# Antibody substitutions against a Bacillus cereus group DNA-binding protein

Target, a DNA-binding protein or one of its domains: MNIQLEPSDIDVIVETIVGKLYEKLAPQMVELIGDLMQPDELLDKQRVYKEVFNCTATTFEDLYYSRPDFPVFDPGVRPDGSKAKLRFSRKAIEKWIAENGKTRSELF

Starting antibody Fv, numbered sequentially along each chain: VH: QVQLQQSGAELSKPGASVKMSCKASGYTSDSQYNHWIKQRPGQGLEWIGYILPEYGDTEYNQNFKDKATLTADKSSSTAYMELSSLTSEDSAVYYCARLRVLDNYWGQGTTLTVSS VL: DIQLTQSPSSLAVSAGDNVTMSCKSSQSVLYPPMNVNLLAWYQQKPGQSPKLLIYWASNRQSGVPDRFTGSGSGTDFTLTISRVQVEDLAIYYCHQSLKNETFGGGTKLEIK

All structures and outcomes here are computed predictions, unverified by experiment.

## Round 1: H:Y55->G, H:D57->Q

What happens when heavy-chain CDR-H2 gives up a ring and a charge?

Result: The design ranks lower, so the start remains the incumbent. Originally, H:Y55 lies against target K85 and hydrogen-bonds to the backbone of target L86, while H:D57 forms a salt bridge with K85. (Unprefixed residues are the target's.) The variant cannot be placed reliably, but losing these contacts plausibly outweighs relieving repulsion between H:D57 and D44.

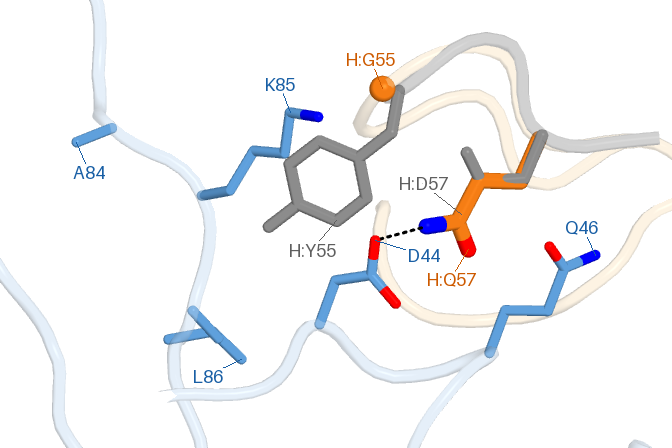
H:Y55->G and H:D57->Q near D44, K85 and L86, with old side chains gray, new ones orange and target residues blue. Each close-up shows one of several predicted models, with close polar atoms joined by dashes; some don't hold up in repeat predictions, and the text doesn't count them.

## Round 2: H:Y50->M, H:R100->H

How do methionine in CDR-H2 and histidine in CDR-H3 fare?

Result: Predicted affinity is about the same, and the incumbent stays. H:M50 still touches A57 but loses the hydrogen bonds to Q46 and Y49. H:H100 keeps contact with E61 but drops the D62 salt bridge. A new hydrogen bond from H:S31 to Y65 may partly compensate.

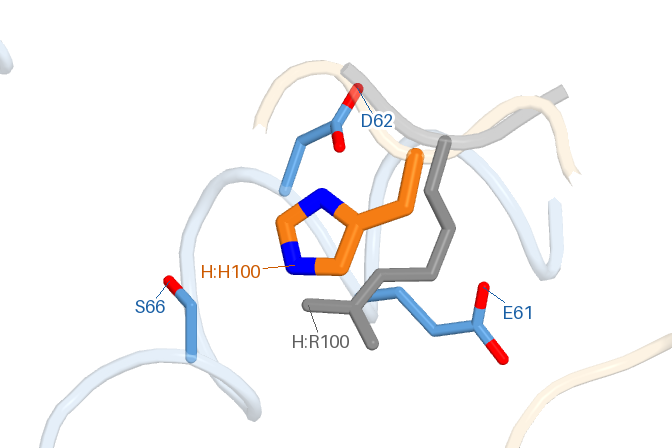
H:R100->H beside E61, D62 and S66.

## Round 3: L:L38->Y, L:S97->V, L:K99->G

What follows from reshaping light-chain CDR-L1 and CDR-L3 together?

Result: The variant ranks far lower and is dropped. In the incumbent, L:L38 rests on T59, L:S97 hydrogen-bonds to T56 and T59, and L:K99 grazes T56. Crowding near these threonines is conceivable, but without a trustworthy model the cause remains open.

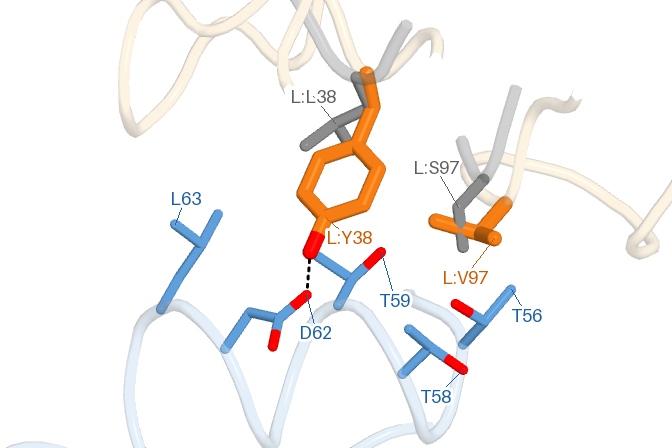
L:S97->V and L:L38->Y around T56, T58 and T59.

## Round 4: L:L38->V, L:E101->Y

What about a shorter side chain at L:38 and an aromatic one at L:101?

Result: Predicted affinity is far higher, and both substitutions enter the incumbent. Glutamate offers only a hydrogen bond to T58. Tyrosine keeps it, bonds to the T58 backbone too, and lies against T56 and T58. Threonine has both a methyl and a hydroxyl, so a ring with a polar tip plausibly suits it. Meanwhile, L:V38 draws back from T59, and L:L98 gains a backbone hydrogen bond with T56. Neither substitution can take sole credit.

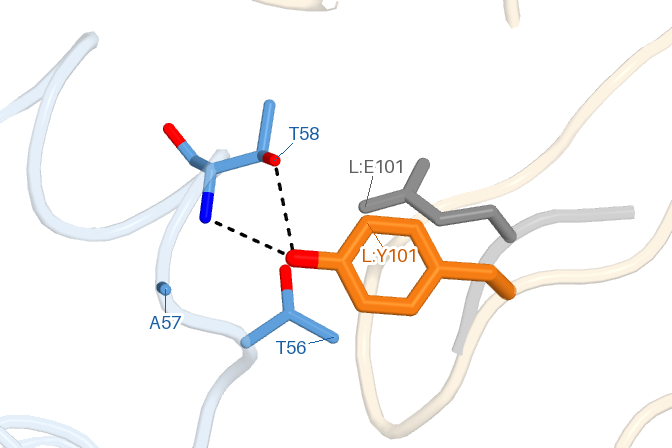
L:E101->Y beside T56, A57 and T58.

## Round 5: L:V38->L, L:L98->A

How does restoring leucine at L:38 combine with trimming L:98?

Result: This pair ranks lower and is discarded. L:L38 regains its packing on T59, but L:A98 lacks the backbone bond with T56, and H:R100 loses a salt bridge to E61. Since alanine retains the same backbone atoms, the lost bond suggests a shifted loop.

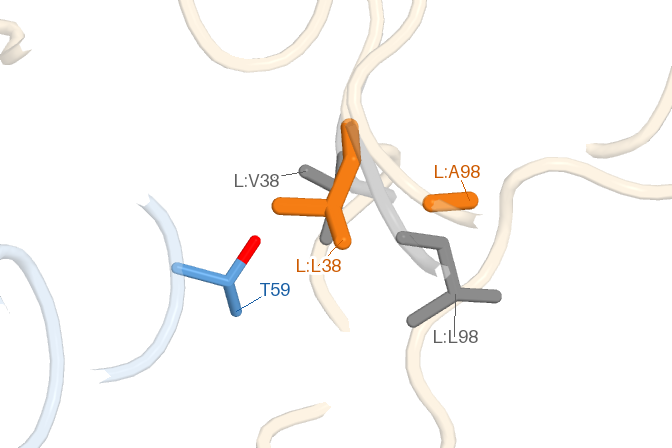
L:L98->A and L:V38->L near T59.

## Round 6: L:V36->S, L:Y101->I

What do serine in CDR-L1 and isoleucine in CDR-L3 bring?

Result: Predicted affinity is far lower, and the incumbent holds. L:S36 gives up valine's contact with R104. L:I101 only brushes T56 and T58, and its side chain cannot hydrogen-bond. Hydrophobicity alone seems insufficient here, though serine may share the blame.

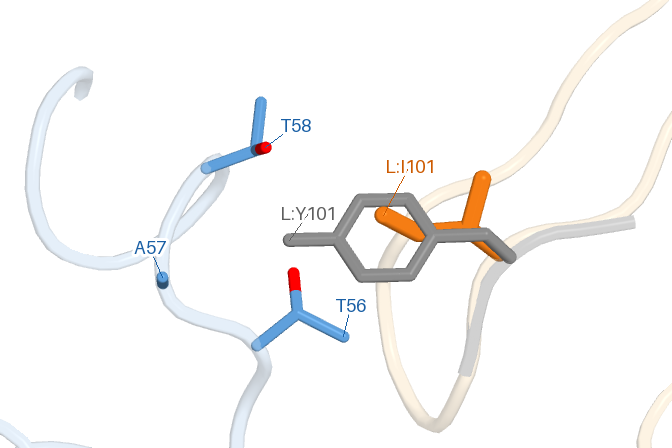
L:Y101->I beside T56, A57 and T58.

## Round 7: H:L99->K, H:V101->I

How does CDR-H3 respond to an added charge and a longer branched residue?

Result: The ranking is essentially level, so neither is kept. H:K99 comes near D62 without forming a salt bridge, and H:I101 repeats valine's packing and backbone bond with D62. Elsewhere, H:D30 pairs with K83 while H:R100 loses its pairing with D62.

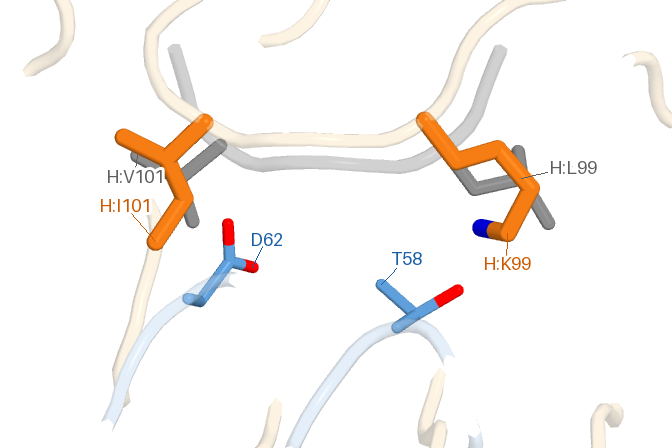
H:V101->I and H:L99->K near T58 and D62.

## Round 8: L:Y31->D, L:M34->R

What happens when charged residues face the helix carrying L63 and Y64?

Result: Predicted affinity hardly moves, and the incumbent stays. L:D31 loses tyrosine's contacts with F53 and C55 but still touches L63 and hydrogen-bonds to Y64. L:R34 packs on L63 and Y64 as methionine does, though near the like-charged R67. Closer packing by L:P33 and L:V36 may offset these costs.

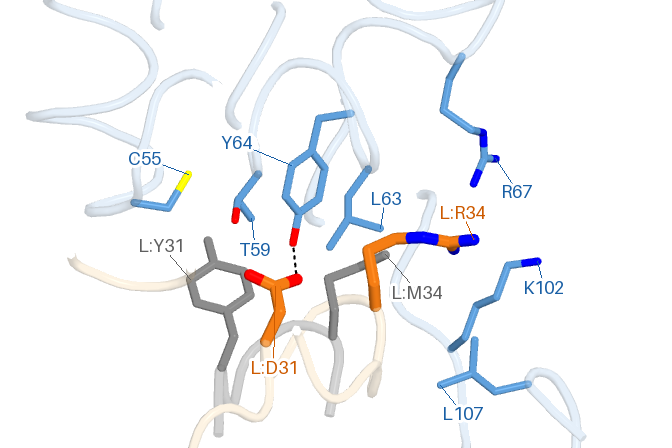
L:M34->R and L:Y31->D around L63, Y64 and R67.

## Round 9: L:V36->A, L:L98->D, L:Y101->M

Where do alanine, aspartate and methionine take the light chain?

Result: The design ranks far lower and is set aside. The substitutions replace residues that contact R104, T56 and T58, and no dependable pose emerges. Losing L:Y101 is a suspect, as in round 6, but L:V36 changes both times too.

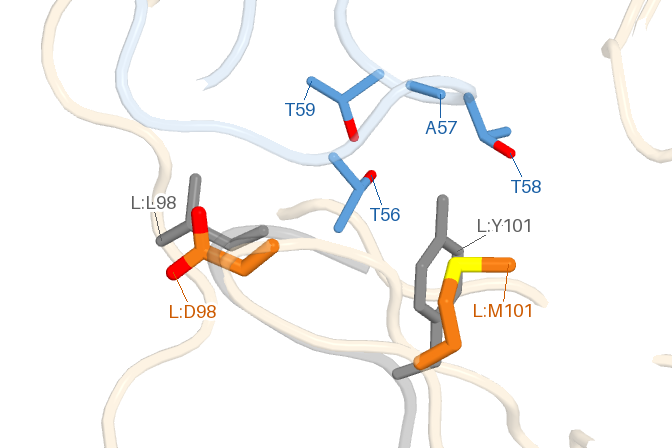
L:Y101->M and L:L98->D near T56, T58 and T59.

## Round 10: L:Y31->D, L:P33->L, L:L98->A

How do two previously tried substitutions behave alongside leucine at L:33?

Result: Predicted affinity is higher, and all three join the incumbent. Proline scarcely reaches Y64, whereas L:L33 settles against F53, Y64 and I97, a hydrophobic patch well matched to leucine. L:D31 leaves F53 and C55 but keeps the Y64 hydrogen bond, and this time L:A98 preserves the backbone bond with T56. Leucine is the likeliest contributor, though it is not tested alone.

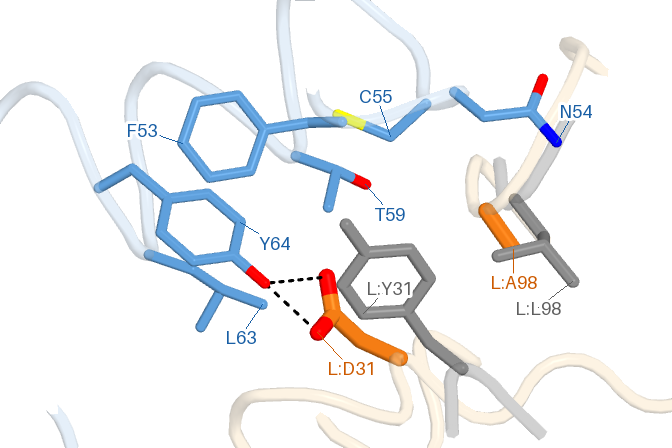
L:Y31->D and L:L98->A among F53, C55, L63 and Y64.

## Round 11: H:R100->F, H:V101->Y, L:S97->R

What if CDR-H3 gains aromatics while CDR-L3 supplies an arginine?

Result: The combination ranks lower and is not kept. L:R97 retains serine's backbone bonds and forms a salt bridge with D62. However, H:F100 loses arginine's polar contacts with E61 and D62, and H:Y101 loses valine's packing and backbone bond with D62. Large, mostly nonpolar rings may suit this acidic stretch poorly.

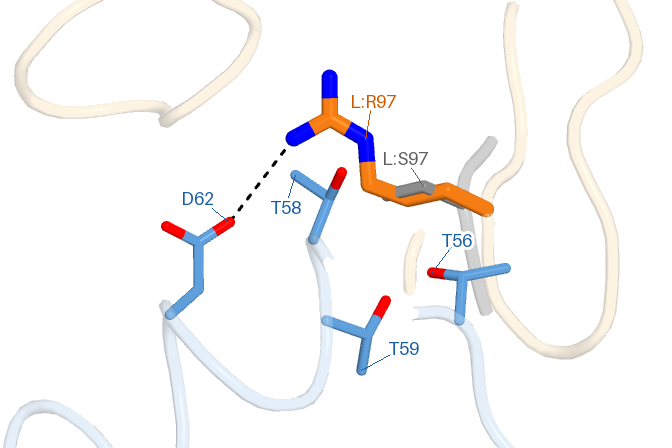
L:S97->R near T56, T58, T59 and D62.

## Round 12: L:D31->Y, L:L33->P

What does restoring these starting CDR-L1 residues do?

Result: Predicted affinity is far lower, so the incumbent stands. L:Y31 recovers F53 and C55, but L:P33 leaves the hydrophobic patch. Because L:A98 remains, this comparison credits the L:D31 and L:L33 pair for round 10. The level outcome with L:D31 in round 8 further hints that leucine matters more.

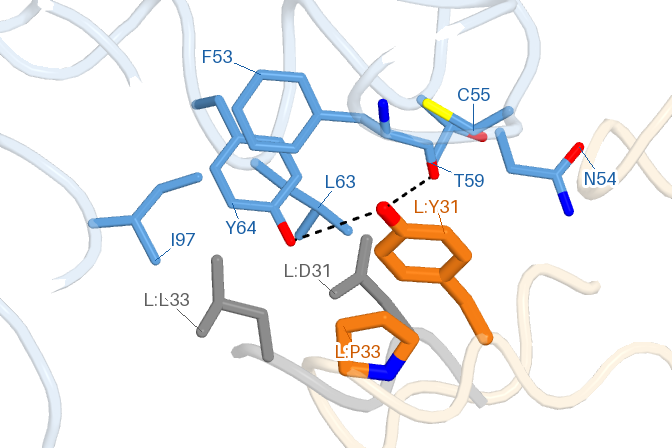
L:D31->Y and L:L33->P around F53, Y64 and I97.

## Round 13: L:A98->T, L:K99->G, L:Y101->Q

How does CDR-L3 fare with threonine, glycine and glutamine?

Result: It ranks far lower, and the incumbent is retained. L:T98 loses the backbone bond with T56, and L:G99 loses lysine's bond to the N54 backbone. L:Q101 still hydrogen-bonds to T58 but lacks tyrosine's packing and its bond to the backbone. A polar tip alone seems insufficient, though the three effects cannot be separated.

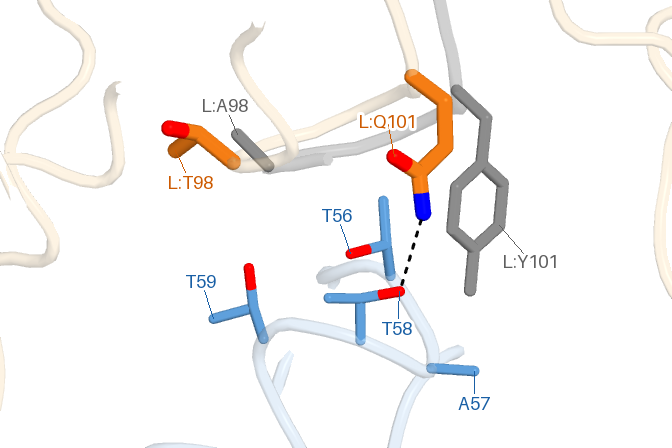
L:Y101->Q and L:A98->T along T56, A57, T58 and T59.

## Round 14: H:Y50->F, H:E54->Y

What comes of removing a hydroxyl and replacing an acid with a ring in CDR-H2?

Result: The design ranks higher and becomes the incumbent with both substitutions. H:F50 stays on A57 without tyrosine's bonds to Q46 and Y49, which also look dispensable in round 2. H:Y54 still packs on K83 and trades glutamate's salt bridge for a hydrogen bond to that residue's backbone. H:D30 takes over the salt bridge, and H:Y55 gains packing on A84. This fuller coverage of the target loop may explain the gain.

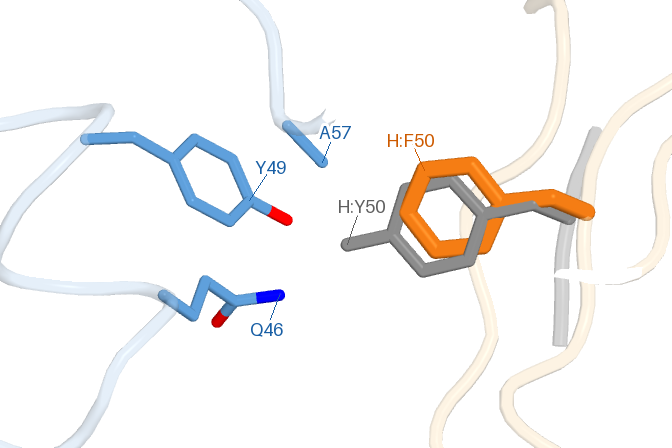
H:Y50->F beside Q46, Y49 and A57.

## Round 15: H:V101->I, L:N100->D

What do a conservative CDR-H3 substitution and an acid in CDR-L3 offer?

Result: Predicted affinity is effectively unchanged, and neither is adopted. H:I101 again mimics valine at D62, while L:D100, like asparagine, only skims T56. L:M34 gains contact with R104 as L:K99 loses its bond to N54.

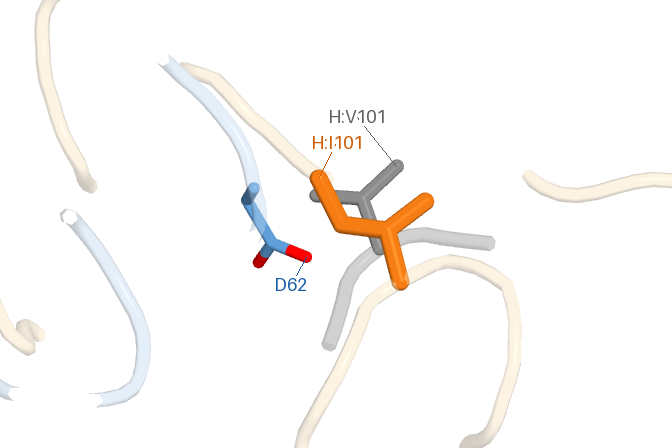
H:V101->I beside D62.

## The resulting design

The best design comes from round 14 and ranks far higher than the start, with a confidently predicted interface. It carries H:Y50->F, H:E54->Y, L:Y31->D, L:P33->L, L:L38->V, L:L98->A and L:E101->Y.

Its sequence: VH: QVQLQQSGAELSKPGASVKMSCKASGYTSDSQYNHWIKQRPGQGLEWIGFILPYYGDTEYNQNFKDKATLTADKSSSTAYMELSSLTSEDSAVYYCARLRVLDNYWGQGTTLTVSS VL: DIQLTQSPSSLAVSAGDNVTMSCKSSQSVLDPLMNVNVLAWYQQKPGQSPKLLIYWASNRQSGVPDRFTGSGSGTDFTLTISRVQVEDLAIYYCHQSAKNYTFGGGTKLEIK

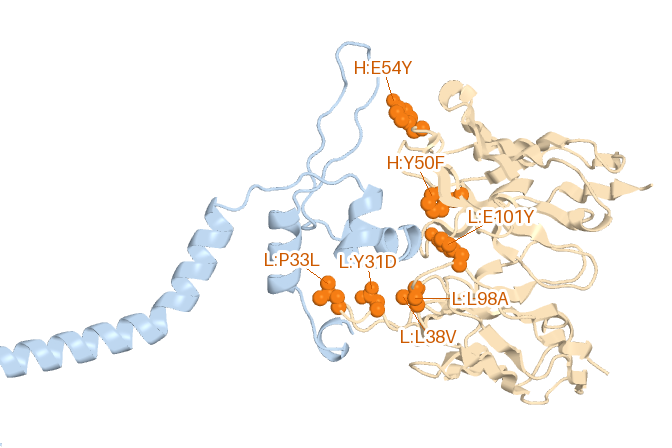
The whole final complex, with the target pale blue, the binder pale orange and side chains that differ from the start as orange spheres.

## What this target wants

Around T56, T58 and T59, the predictions favor tyrosine at L:101, combining packing with hydrogen bonding, supported by backbone bonds from L:S97 and L:A98 and accompanied by a compact L:V38. At the F53, Y64 and I97 patch, they favor hydrophobic leucine at L:33, with L:D31 hydrogen-bonding to Y64.

On the heavy chain, they favor tyrosines at H:54 and H:55 against the target loop from K83 to K85, with H:D30 and H:D57 pairing with its lysines. H:50 appears to need packing on A57 more than a hydroxyl. Near E61 and D62, arginine or histidine at H:100 and valine or isoleucine at H:101 are tolerated.

The predictions argue against replacing L:Y101, shrinking L:V36, restoring L:Y31 and L:P33, removing H:Y55 and H:D57, or placing phenylalanine and tyrosine at H:100 and H:101. Each warning rests on combined substitutions, so individual contributions remain inferences.